Side-chain swaps in an antibody Fv against a Staphylococcus pentapeptide repeat protein

The starting design is an antibody Fv, modelled with loops from both VH and VL resting on the strands and loops of its target, a pentapeptide repeat-containing protein from Staphylococcus. All the structures and binding effects described here are computed, and none is measured.

Target: MVDQTLDRLLIYGSRITNCNFTNSDLGRVDFTDVIFENCDFSNVKMEHGSLHRVIFKNCRMTGTYLKQMRLGHTSFCEVKANFVSFIDSKMDKLLFDTCQLEHGAFYESTLKQITFDETNMNHVTIHQTPLKGCDLSTSQFETIVVNKEDLVRCKVSKEQAIQFATLMGLGVVDA

Starting design: VH: QITLKESGPTLVKPTQTLTLTCTFSGFSLSEVNVFISWIRQPPGKALEWLASIHFRGIIYYNPSLKSRLTVTKDTSKNQVVLTMTNMDPVDTATYYCARFKLGNLHYWGQGTLVTVSS VL: DIQMTQSPSSLSTSVGDRVTITCRASQDIDYMLAWYQQKPGKAPKLLIYDATTLHSGVASRFSGSGSGTDFTFTISSLQPEDVATYFCQQYDTAPFTFGQGTKLEIK

The two are predicted to dock like this:
């Protein structure tokens, strides 16, 4: 499945292992009740598709582009997804567990009950994407690009609260 | 066919601001995972990445030069502009713009030599 | 920042010889590494991306191997037209840093 362009890719009730999808446009995917293990989705494009009850285990998703997608009850476990893009998408009940999302982007999206657990979010950009109901508290970043409006009711650690205060222009001193 | 071309002054005096324009064709900055990067190479020395602009408008700067660099775009003219302040003779280099997908630099401009001298 | 260390800095060898150049990353970059060839007065030319994948139109005598932190670039049989400077570059995280280069010459 390398360098392919598809109208739609449909996968149901399956376990997919050691597959290479790199550089493919998978189109309007519909993945339901699927486990992907050790698969490579780097530079894959999915647009106008749906993921429901999907698990990605030990997958590569570097630069994966997801636009106008619907994702529900979906887990990313030990996934490397640097430069991943979620654009104009609706996401409900997602878990990022022990992932790398460095330079990832969430644009113009709706997030509901999203947890980023033990996940590297350094240099992530959040744009017009409210984080209410999301939990970042166990994740790591040196910098994150986000506006105050999107942080409302987002769960963060004490250390992260200091980082966001610096983002808002406060000088933090050791007192 | 994808092409990129650097344009701007070839001689700049110390302390002046350098402005270089990358004019490109054959692709759009809104294409998924496209970057336009600025890279320089001093004569006889290694390539140094300066900045990249991502297809969503996100700009990544070399942290060691960030205070001196600004990248802007003009999508209607297919142009990306690099501005570098407070030029010094050590900044003498060939400046390239390049288009790549996720860090592999695939299409390079021919480069423009910028000399910083009194 | 990820530092890329190339070895050797220069190399002089004979036509037909096997050439090996190494590149070491200061942290794990998975397979996000490219190799370039640059001739004097020219822009760099991409040879290999994703550590091992030969770019379209590149001669089969060029190859790459490695992952993680240690990478190797090989020319199986050196040709006269291969005289150039060779660079590695990582693109796992910004800034997308380059190795210092290896100048390859023919004896």
């Amino acid at each position: 499945m390398v360098d392919q362009t598809l109208d739609r890719l449909l996968i149901y009730g399956s376990r997919i292992t050691n597959c290479n999808f790199t550089n493919s446009d998978l189109g309007r995917v519909d993945f339901t009740d699927v486990i992907f293990e050790n698969c490579d989705f780097s530079n894959v494009k999915m647009e106008h598709g749906s993921l429901h009850r999907v698990i990605f285990k030990n997958c590569r998703m570097t630069g994966t582009y997801l636009k106008q997608m619907r994702l529900g009850h979906t887990s990313f476990c030990e996934v490397k997804a640097n430069f991943v893009s979620f654009i104009d998408s609706k996401m409900d009940k997602l878990l990022f567990d022990t992932c790398q999302l460095e330079h990832g982007a969430f644009y113009e999206s709706t997030l509901k009950q999203i947890t980023f657990d033990e996940t590297n979010m350094n240099h992530v950009t959040i744009h017009q994407t409210p984080l209410k109901g999301c939990d970042l508290s166990t994740s790591q970043f040196e910098t994150i690009v986000v506006n105050k409006e999107d942080l409302v009711r987002c769960k963060v650690s004490k250390e992260q609260a200091i980082q966001f205060a610096t983002l808002m222009g406060l000088g933090v001193v050791d007192a | 066919q994808i092409t990129l071309k650097e344009s701007g002054p070839t001689l700049v005096k110390p302390t002046q601001t350098l402005t270089l324009t990358c004019t490109f064709s054959g692709f759009s900055l809104s294409e998924v995972n496209v970057f336009i990067s600025w890279i320089r190479q001093p004569p006889g020395k290694a390539l140094e990445w300066l900045a990249s602009i991502h297809f969503r408008g996100i700009i990544y700067y070399n942290p060691s030069l960030k205070s001196r660099l600004t990248v802007t775009k003009d999508t209607s003219k297919n142009q990306v502009v690099l501005t570098m302040t407070n030029m010094d003779p050590v900044d003498t280099a060939t400046y390239y713009c390049a288009r790549f997908k996720l860090g592999n630099l695939h299409y390079w401009g021919q480069g423009t030599l910028v000399t910083v001298s009194s | 920042d990820i530092q890329m260390t190339q070895s050797p800095s220069s190399l002089s060898t004979s036509v037909g010889d096997r050439v090996t150049i190494t590149c070491r990353a200061s942290q794990d970059i998975d397979y996000m590494l490219a190799w370039y060839q640059q001739k004097p007065g020219k822009a760099p030319k991409l040879l290999i991306y994703d550590a091992t994948t030969l770019h379209s139109g590149v001669a089969s005598r060029f190859s790459g191997s490695g992952s993680g932190t240690d990478f190797t670039f090989t020319i199986s049989s050196l040709q006269p037209e291969d005289v150039a400077t060779y660079f590695c570059q990582q693109y796992d995280t910004a800034p997308f840093t380059f190795g210092q280069g290896t100048k390859l010459e023919i004896k």

Numbering runs sequentially along each chain, not by an antibody scheme. Binder residues carry VH or VL, and numbered residues without either belong to the target.

VH Phe35, VH Tyr60, VH Leu102 and VL Phe96 gather around the target's Phe83. VH also covers Tyr65, Ile87 and Tyr107, while VL meets a more polar surface that includes Asp40, Arg60, Lys80 and Asn82. Each design is compared with the parent sequence, meaning the best one so far.

What does VH Y60N do, given that this CDR-H2 tyrosine rests against Phe83 and His103?

The design is predicted to bind more weakly, so the tyrosine stays. Asparagine only grazes His103 and no longer reaches Phe83, suggesting that it is too small to stand in for the ring.

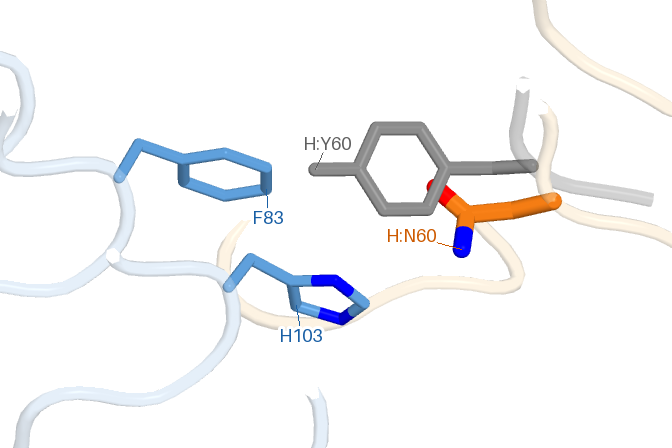
VH Y60N is shown with the old side chain in gray, the new one in orange, and target Phe83 and His103 in blue. Dashes in these pictures mark polar contacts in a single prediction; the text counts only contacts that most of the models share.

What about VH N33S together with VH Y60L? The asparagine sits against Gly63 and hydrogen-bonds to its backbone, while the tyrosine touches Phe83 and His103.

This pair ranks far lower and is dropped. The model cannot place the binder reliably, so its contacts are unknown. Serine may be too short for the backbone bond, and leucine may fit the two rings poorly, but their effects cannot be separated.

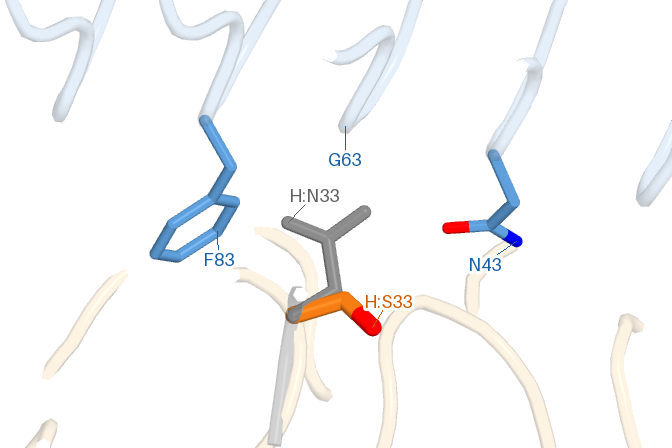
VH N33S is overlaid on the parent's pose, near target Asn43, Gly63 and Phe83.

How does VH V32E fare, where the CDR-H1 valine leans on Tyr65?

It ranks lower, and valine remains. Glutamate finds no lasting partner, VH Asn33 loses its packing against Gly63, and VH Arg56 now lies near the similarly charged Lys67. A small nonpolar group probably suits the tyrosine ring better than a carboxylate, which prefers water.

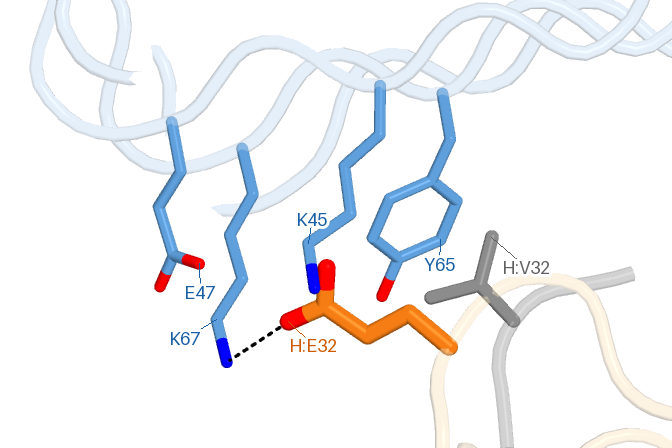
VH V32E appears with target Lys45, Glu47, Tyr65 and Lys67.

What happens with VH I36V and VL M32Q? The isoleucine has no persistent contact with the target, and the methionine lies against Thr62.

The design is predicted to bind more tightly, and both swaps enter the parent sequence. Valine likewise stays clear of the target, and glutamine only brushes Thr62. The gains appear elsewhere: VL Asp28 makes a backbone hydrogen bond with Lys80, VL Asp92 adds a hydrogen bond to Asn82, and VL Thr93 meets His103. The VL loops may settle more favorably, though neither swap can be credited alone.

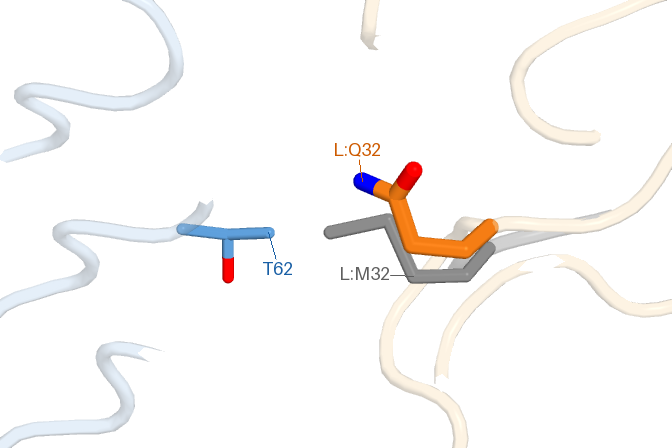
VL M32Q is drawn beside target Thr62.

What is the effect of VL Y31F? This CDR-L1 tyrosine hydrogen-bonds to Asp40 and Ser42 and lies against Arg60.

Predicted binding is weaker, and the swap is set aside. Phenylalanine keeps the Arg60 contact but has no hydroxyl for the hydrogen bonds, which is the likely cost. VL Asp28 and VL Asp30 also lose contacts with Lys80.

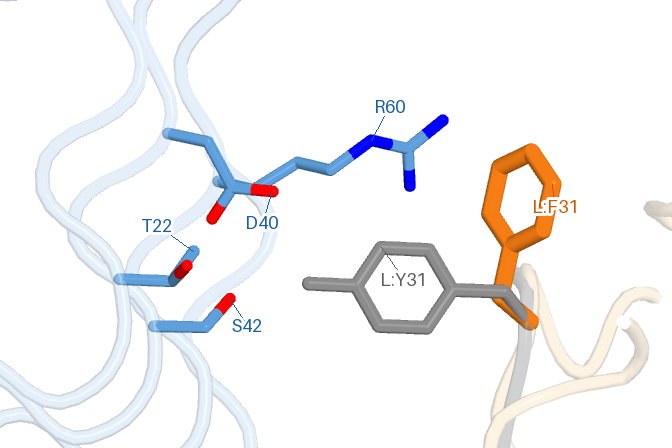
VL Y31F is shown among target Thr22, Asp40, Ser42 and Arg60.

How do VH F35Y and VH R56E do together? The phenylalanine touches Phe83, and the arginine lies across Ile87 and Tyr107.

The design ranks far lower, and neither swap is kept. No dependable structure of the complex emerges. An added hydroxyl might crowd the cluster around Phe83, or a carboxylate might suit the nonpolar Ile87 patch poorly.

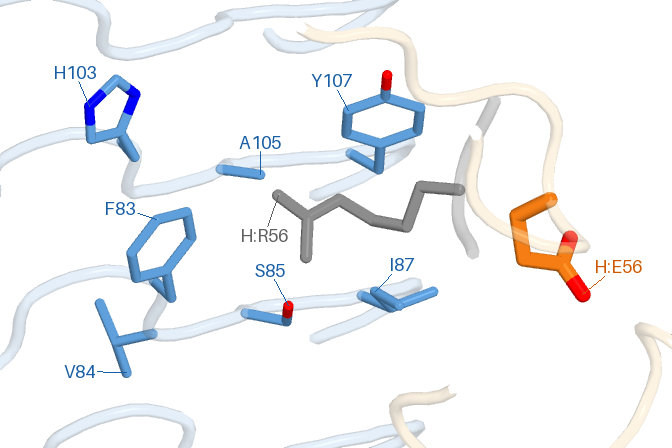
VH R56E is overlaid on the parent's pose, with target residues including Phe83, Ile87 and Tyr107.

What if VL Y31E puts an acid in place of the tyrosine that contacts Asp40, Ser42 and Arg60?

This design is predicted to bind more weakly, so tyrosine is retained. Glutamate forms a salt bridge with Arg60, and VL Asp30 gains one with Lys80. However, the bonds to Asp40 and Ser42 disappear, as do a VL Asp92 bond to Asn82 and the VL Thr93 contact with His103. New charge pairs apparently do not repay those losses.

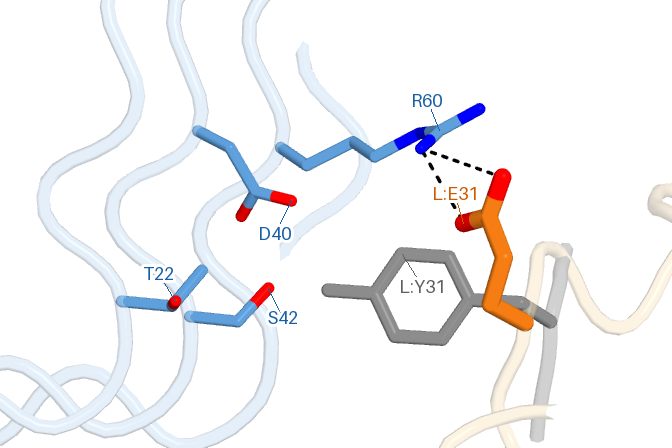
VL Y31E appears with target Thr22, Asp40, Ser42 and Arg60.

What follows from VH L102Q with VL Y91V? The CDR-H3 leucine presses on Phe83, which the CDR-L3 tyrosine only skims.

Binding is predicted to be much weaker, and the parent sequence stands. The binder's placement is too uncertain to read contacts from. A polar glutamine and a smaller valine could each disturb the nonpolar enclosure of Phe83.

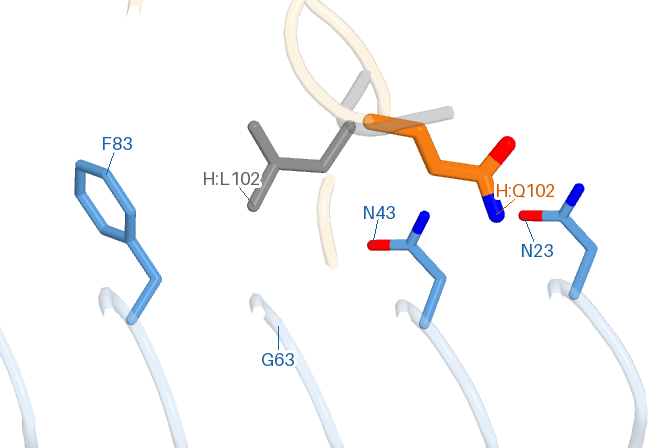
VH L102Q is overlaid on the parent's pose, near target Asn23, Asn43, Gly63 and Phe83.

How does CDR-L1 respond to VL D28W and VL D30W? The first aspartate has a backbone hydrogen bond with Lys80, and the second touches Lys80 and forms a salt bridge with Arg60.

The pair ranks far lower and is discarded. With no trustworthy pose, the cause is uncertain, but trading two acids for bulky rings beside two basic target residues plausibly spoils both charge and fit.

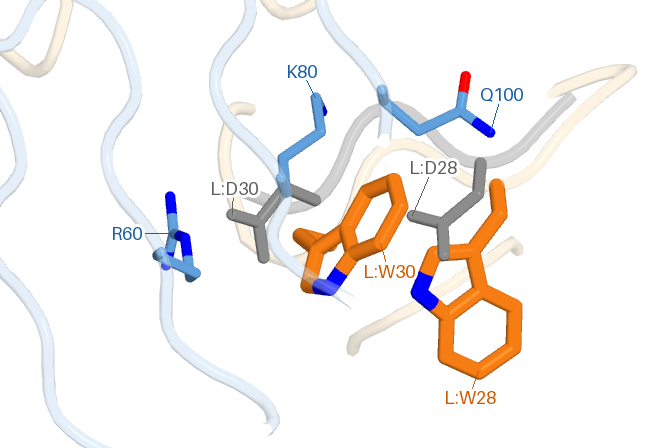
VL D28W and VL D30W are drawn with target Arg60, Lys80 and Gln100.

What does VL T93S change, where the CDR-L3 threonine rests against Glu102 and His103?

It ranks higher and becomes the parent sequence. Serine hydrogen-bonds to both residues, although VL Asp30 slips off Lys80. Removing the methyl group may let the hydroxyl turn toward these polar partners.

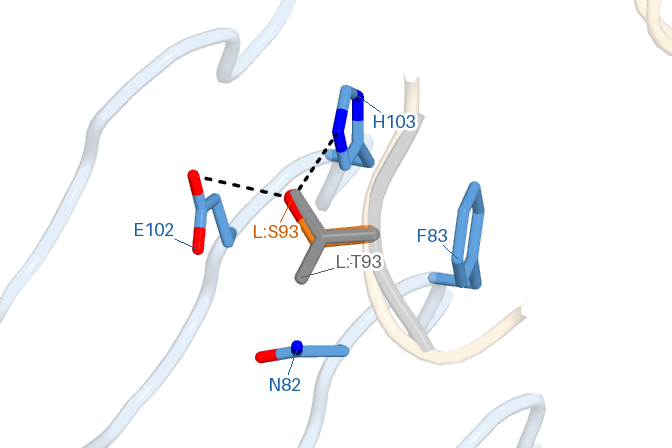
VL T93S is shown beside target Asn82, Phe83, Glu102 and His103.

What about VH R56I, which replaces the CDR-H2 arginine lying on Ile87 and Tyr107?

The design is predicted to bind more tightly, and the swap is carried forward. Isoleucine touches the same residues. This patch probably calls for hydrocarbon, which isoleucine supplies without bringing a charge along.

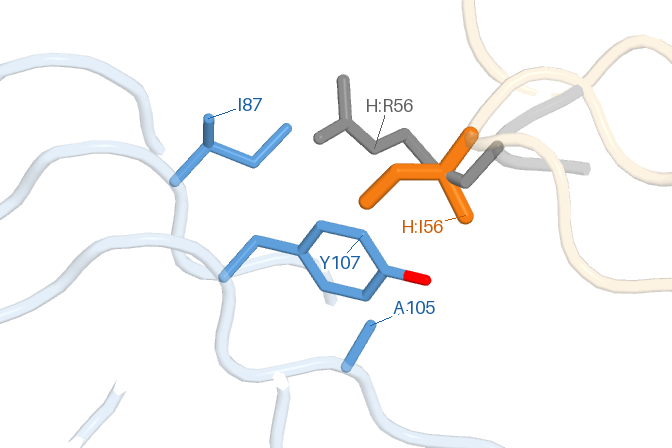
VH R56I appears with target Ile87, Ala105 and Tyr107.

How do VL D30W and VL D92K fare together? These aspartates form salt bridges with Arg60 and Lys80 respectively, and the second also hydrogen-bonds to Asn82.

The design ranks lower, so both acids stay. Tryptophan lies against Lys80, Asn82 and Gln100, while lysine pairs with Glu102 and keeps the backbone bond to Asn82. VL Gln32 gains bonds to Thr62 and Asn82, but VL Tyr31 loses its bond to Asp40. The original polar network seems worth more than its replacement.

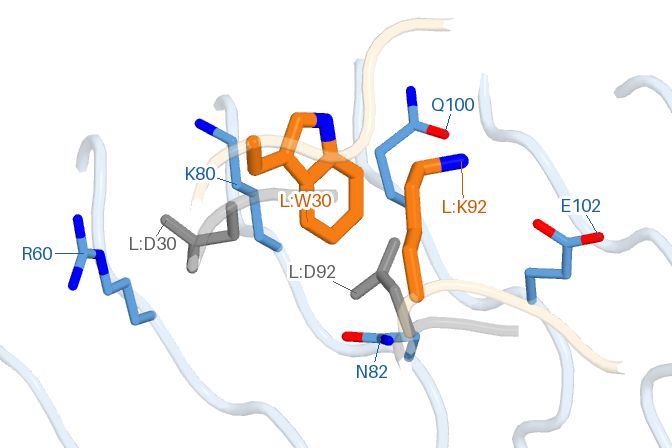
VL D30W and VL D92K are drawn with target Arg60, Lys80, Asn82, Gln100 and Glu102.

What happens with VL Q27Y, at a glutamine that just brushes Glu102?

Predicted binding is about the same, and the parent sequence is unchanged. Tyrosine makes no stable contact, and VL Ser93 loses its bond to Glu102, which suggests that this particular bond contributes little.

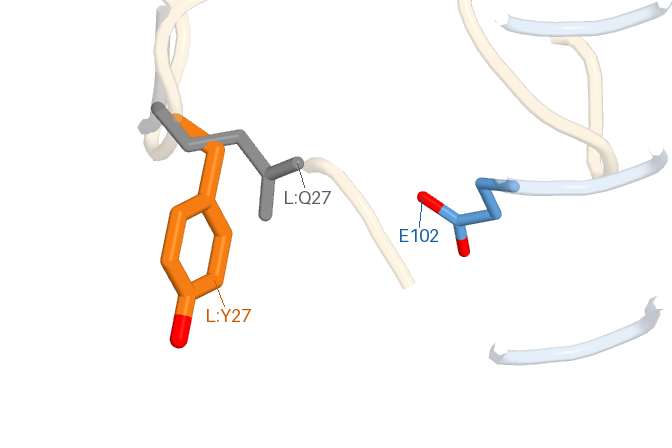
VL Q27Y is shown with target Glu102.

What is the effect of VH I58L with VL A94S? The isoleucine touches Tyr107 and Thr125, and the alanine makes a backbone hydrogen bond with His103.

This design is predicted to bind far more weakly and is not kept. Leucine holds Thr125 but loses Tyr107, while serine keeps the backbone bond and also presses on His103. VH Tyr60 comes away from Phe83, and VL Ser93 loses its bond to His103. Small changes of shape seem to displace neighbors here, though either swap could be responsible.

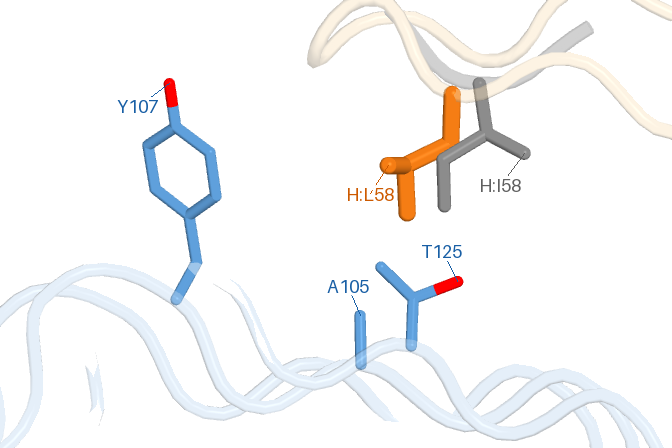
VH I58L appears beside target Ala105, Tyr107 and Thr125.

How does VH G103I do, where the CDR-H3 glycine lightly touches Asn23 and Asn43?

It ranks lower, so glycine remains. Isoleucine adds packing against Ser42 and Asn43, which does not itself explain the drop. A greasy group may suit these polar residues poorly, or the loop may need glycine's flexibility.

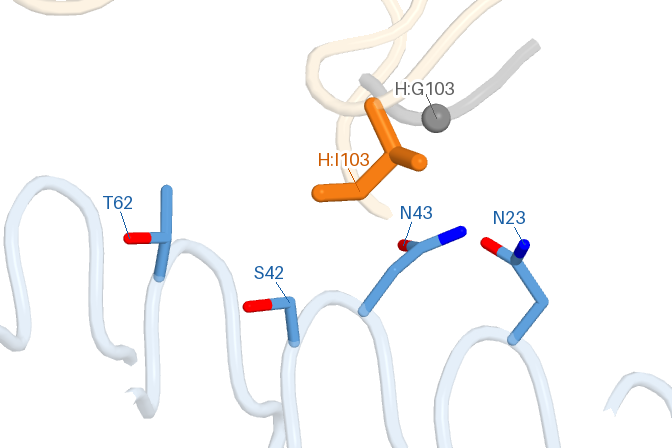
VH G103I is drawn with target Asn23, Ser42, Asn43 and Thr62.

What comes of VH I56L with VH L105P? The isoleucine sits on Ile87 and Tyr107, and the CDR-H3 leucine has no regular contact with the target.

The design ranks higher, and both swaps are kept. VH Leu56 touches the same two residues and VH Pro105 stays off the target, so the contacts leave the gain unexplained. Leucine might fit more snugly, or proline might stiffen its loop.

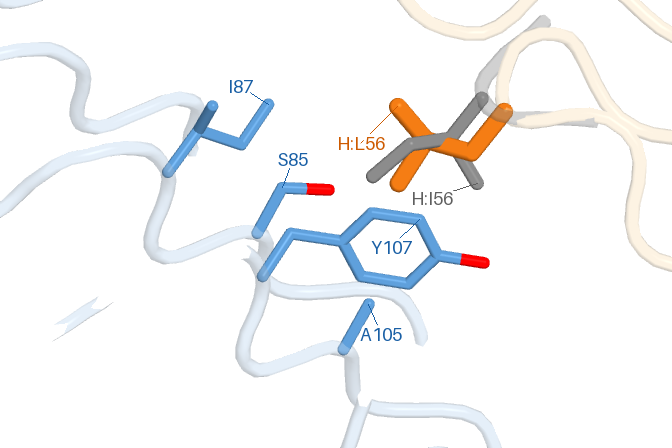
VH I56L is shown with target Ser85, Ile87, Ala105 and Tyr107.

Which design ranks highest overall?

This last one does, and it is predicted to bind far more tightly than the start. It carries VH I36V, R56L and L105P along with VL M32Q and T93S, and its interface is modelled with confidence.

Final design: VH: QITLKESGPTLVKPTQTLTLTCTFSGFSLSEVNVFVSWIRQPPGKALEWLASIHFLGIIYYNPSLKSRLTVTKDTSKNQVVLTMTNMDPVDTATYYCARFKLGNPHYWGQGTLVTVSS VL: DIQMTQSPSSLSTSVGDRVTITCRASQDIDYQLAWYQQKPGKAPKLLIYDATTLHSGVASRFSGSGSGTDFTFTISSLQPEDVATYFCQQYDSAPFTFGQGTKLEIK

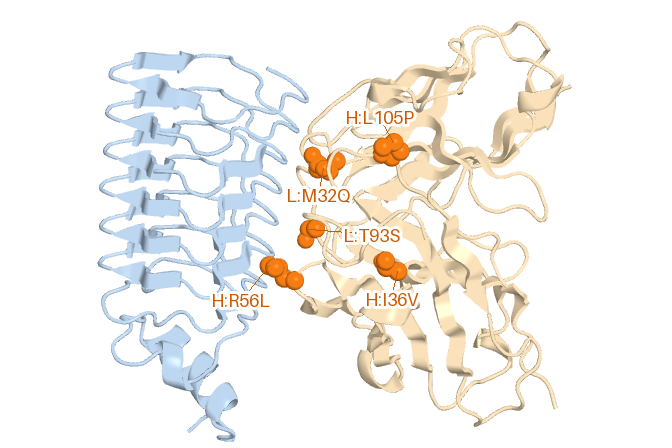
The whole final complex is shown with the target in pale blue, the binder in pale orange, and side chains that differ from the start as orange spheres.

What does this target want from a binder?

The predictions favor aromatic and nonpolar side chains around Phe83, supplied by VH Phe35, VH Tyr60, VH Leu102 and VL Phe96. They favor branched hydrocarbon over the Ile87 and Tyr107 patch, as in VH Leu56 and VH Ile58. VH Val32 and VH Phe55 give Tyr65 nonpolar cover, while VH Asn33 bonds to the Gly63 backbone.

On the polar side, the preferred designs keep VL Tyr31 for its bonds to Asp40 and Ser42, the acids VL Asp30 and VL Asp92 opposite Arg60 and Lys80, and the small VL Ser93 and VL Ala94 beside His103.

The predictions argue against charges on the nonpolar patches, smaller or more polar residues around Phe83, bulk at VH Gly103, and bulky or basic replacements for the VL acids, although several of these lessons rest on paired swaps. They also caution against judging a swap by its new contacts without checking what its neighbors lose.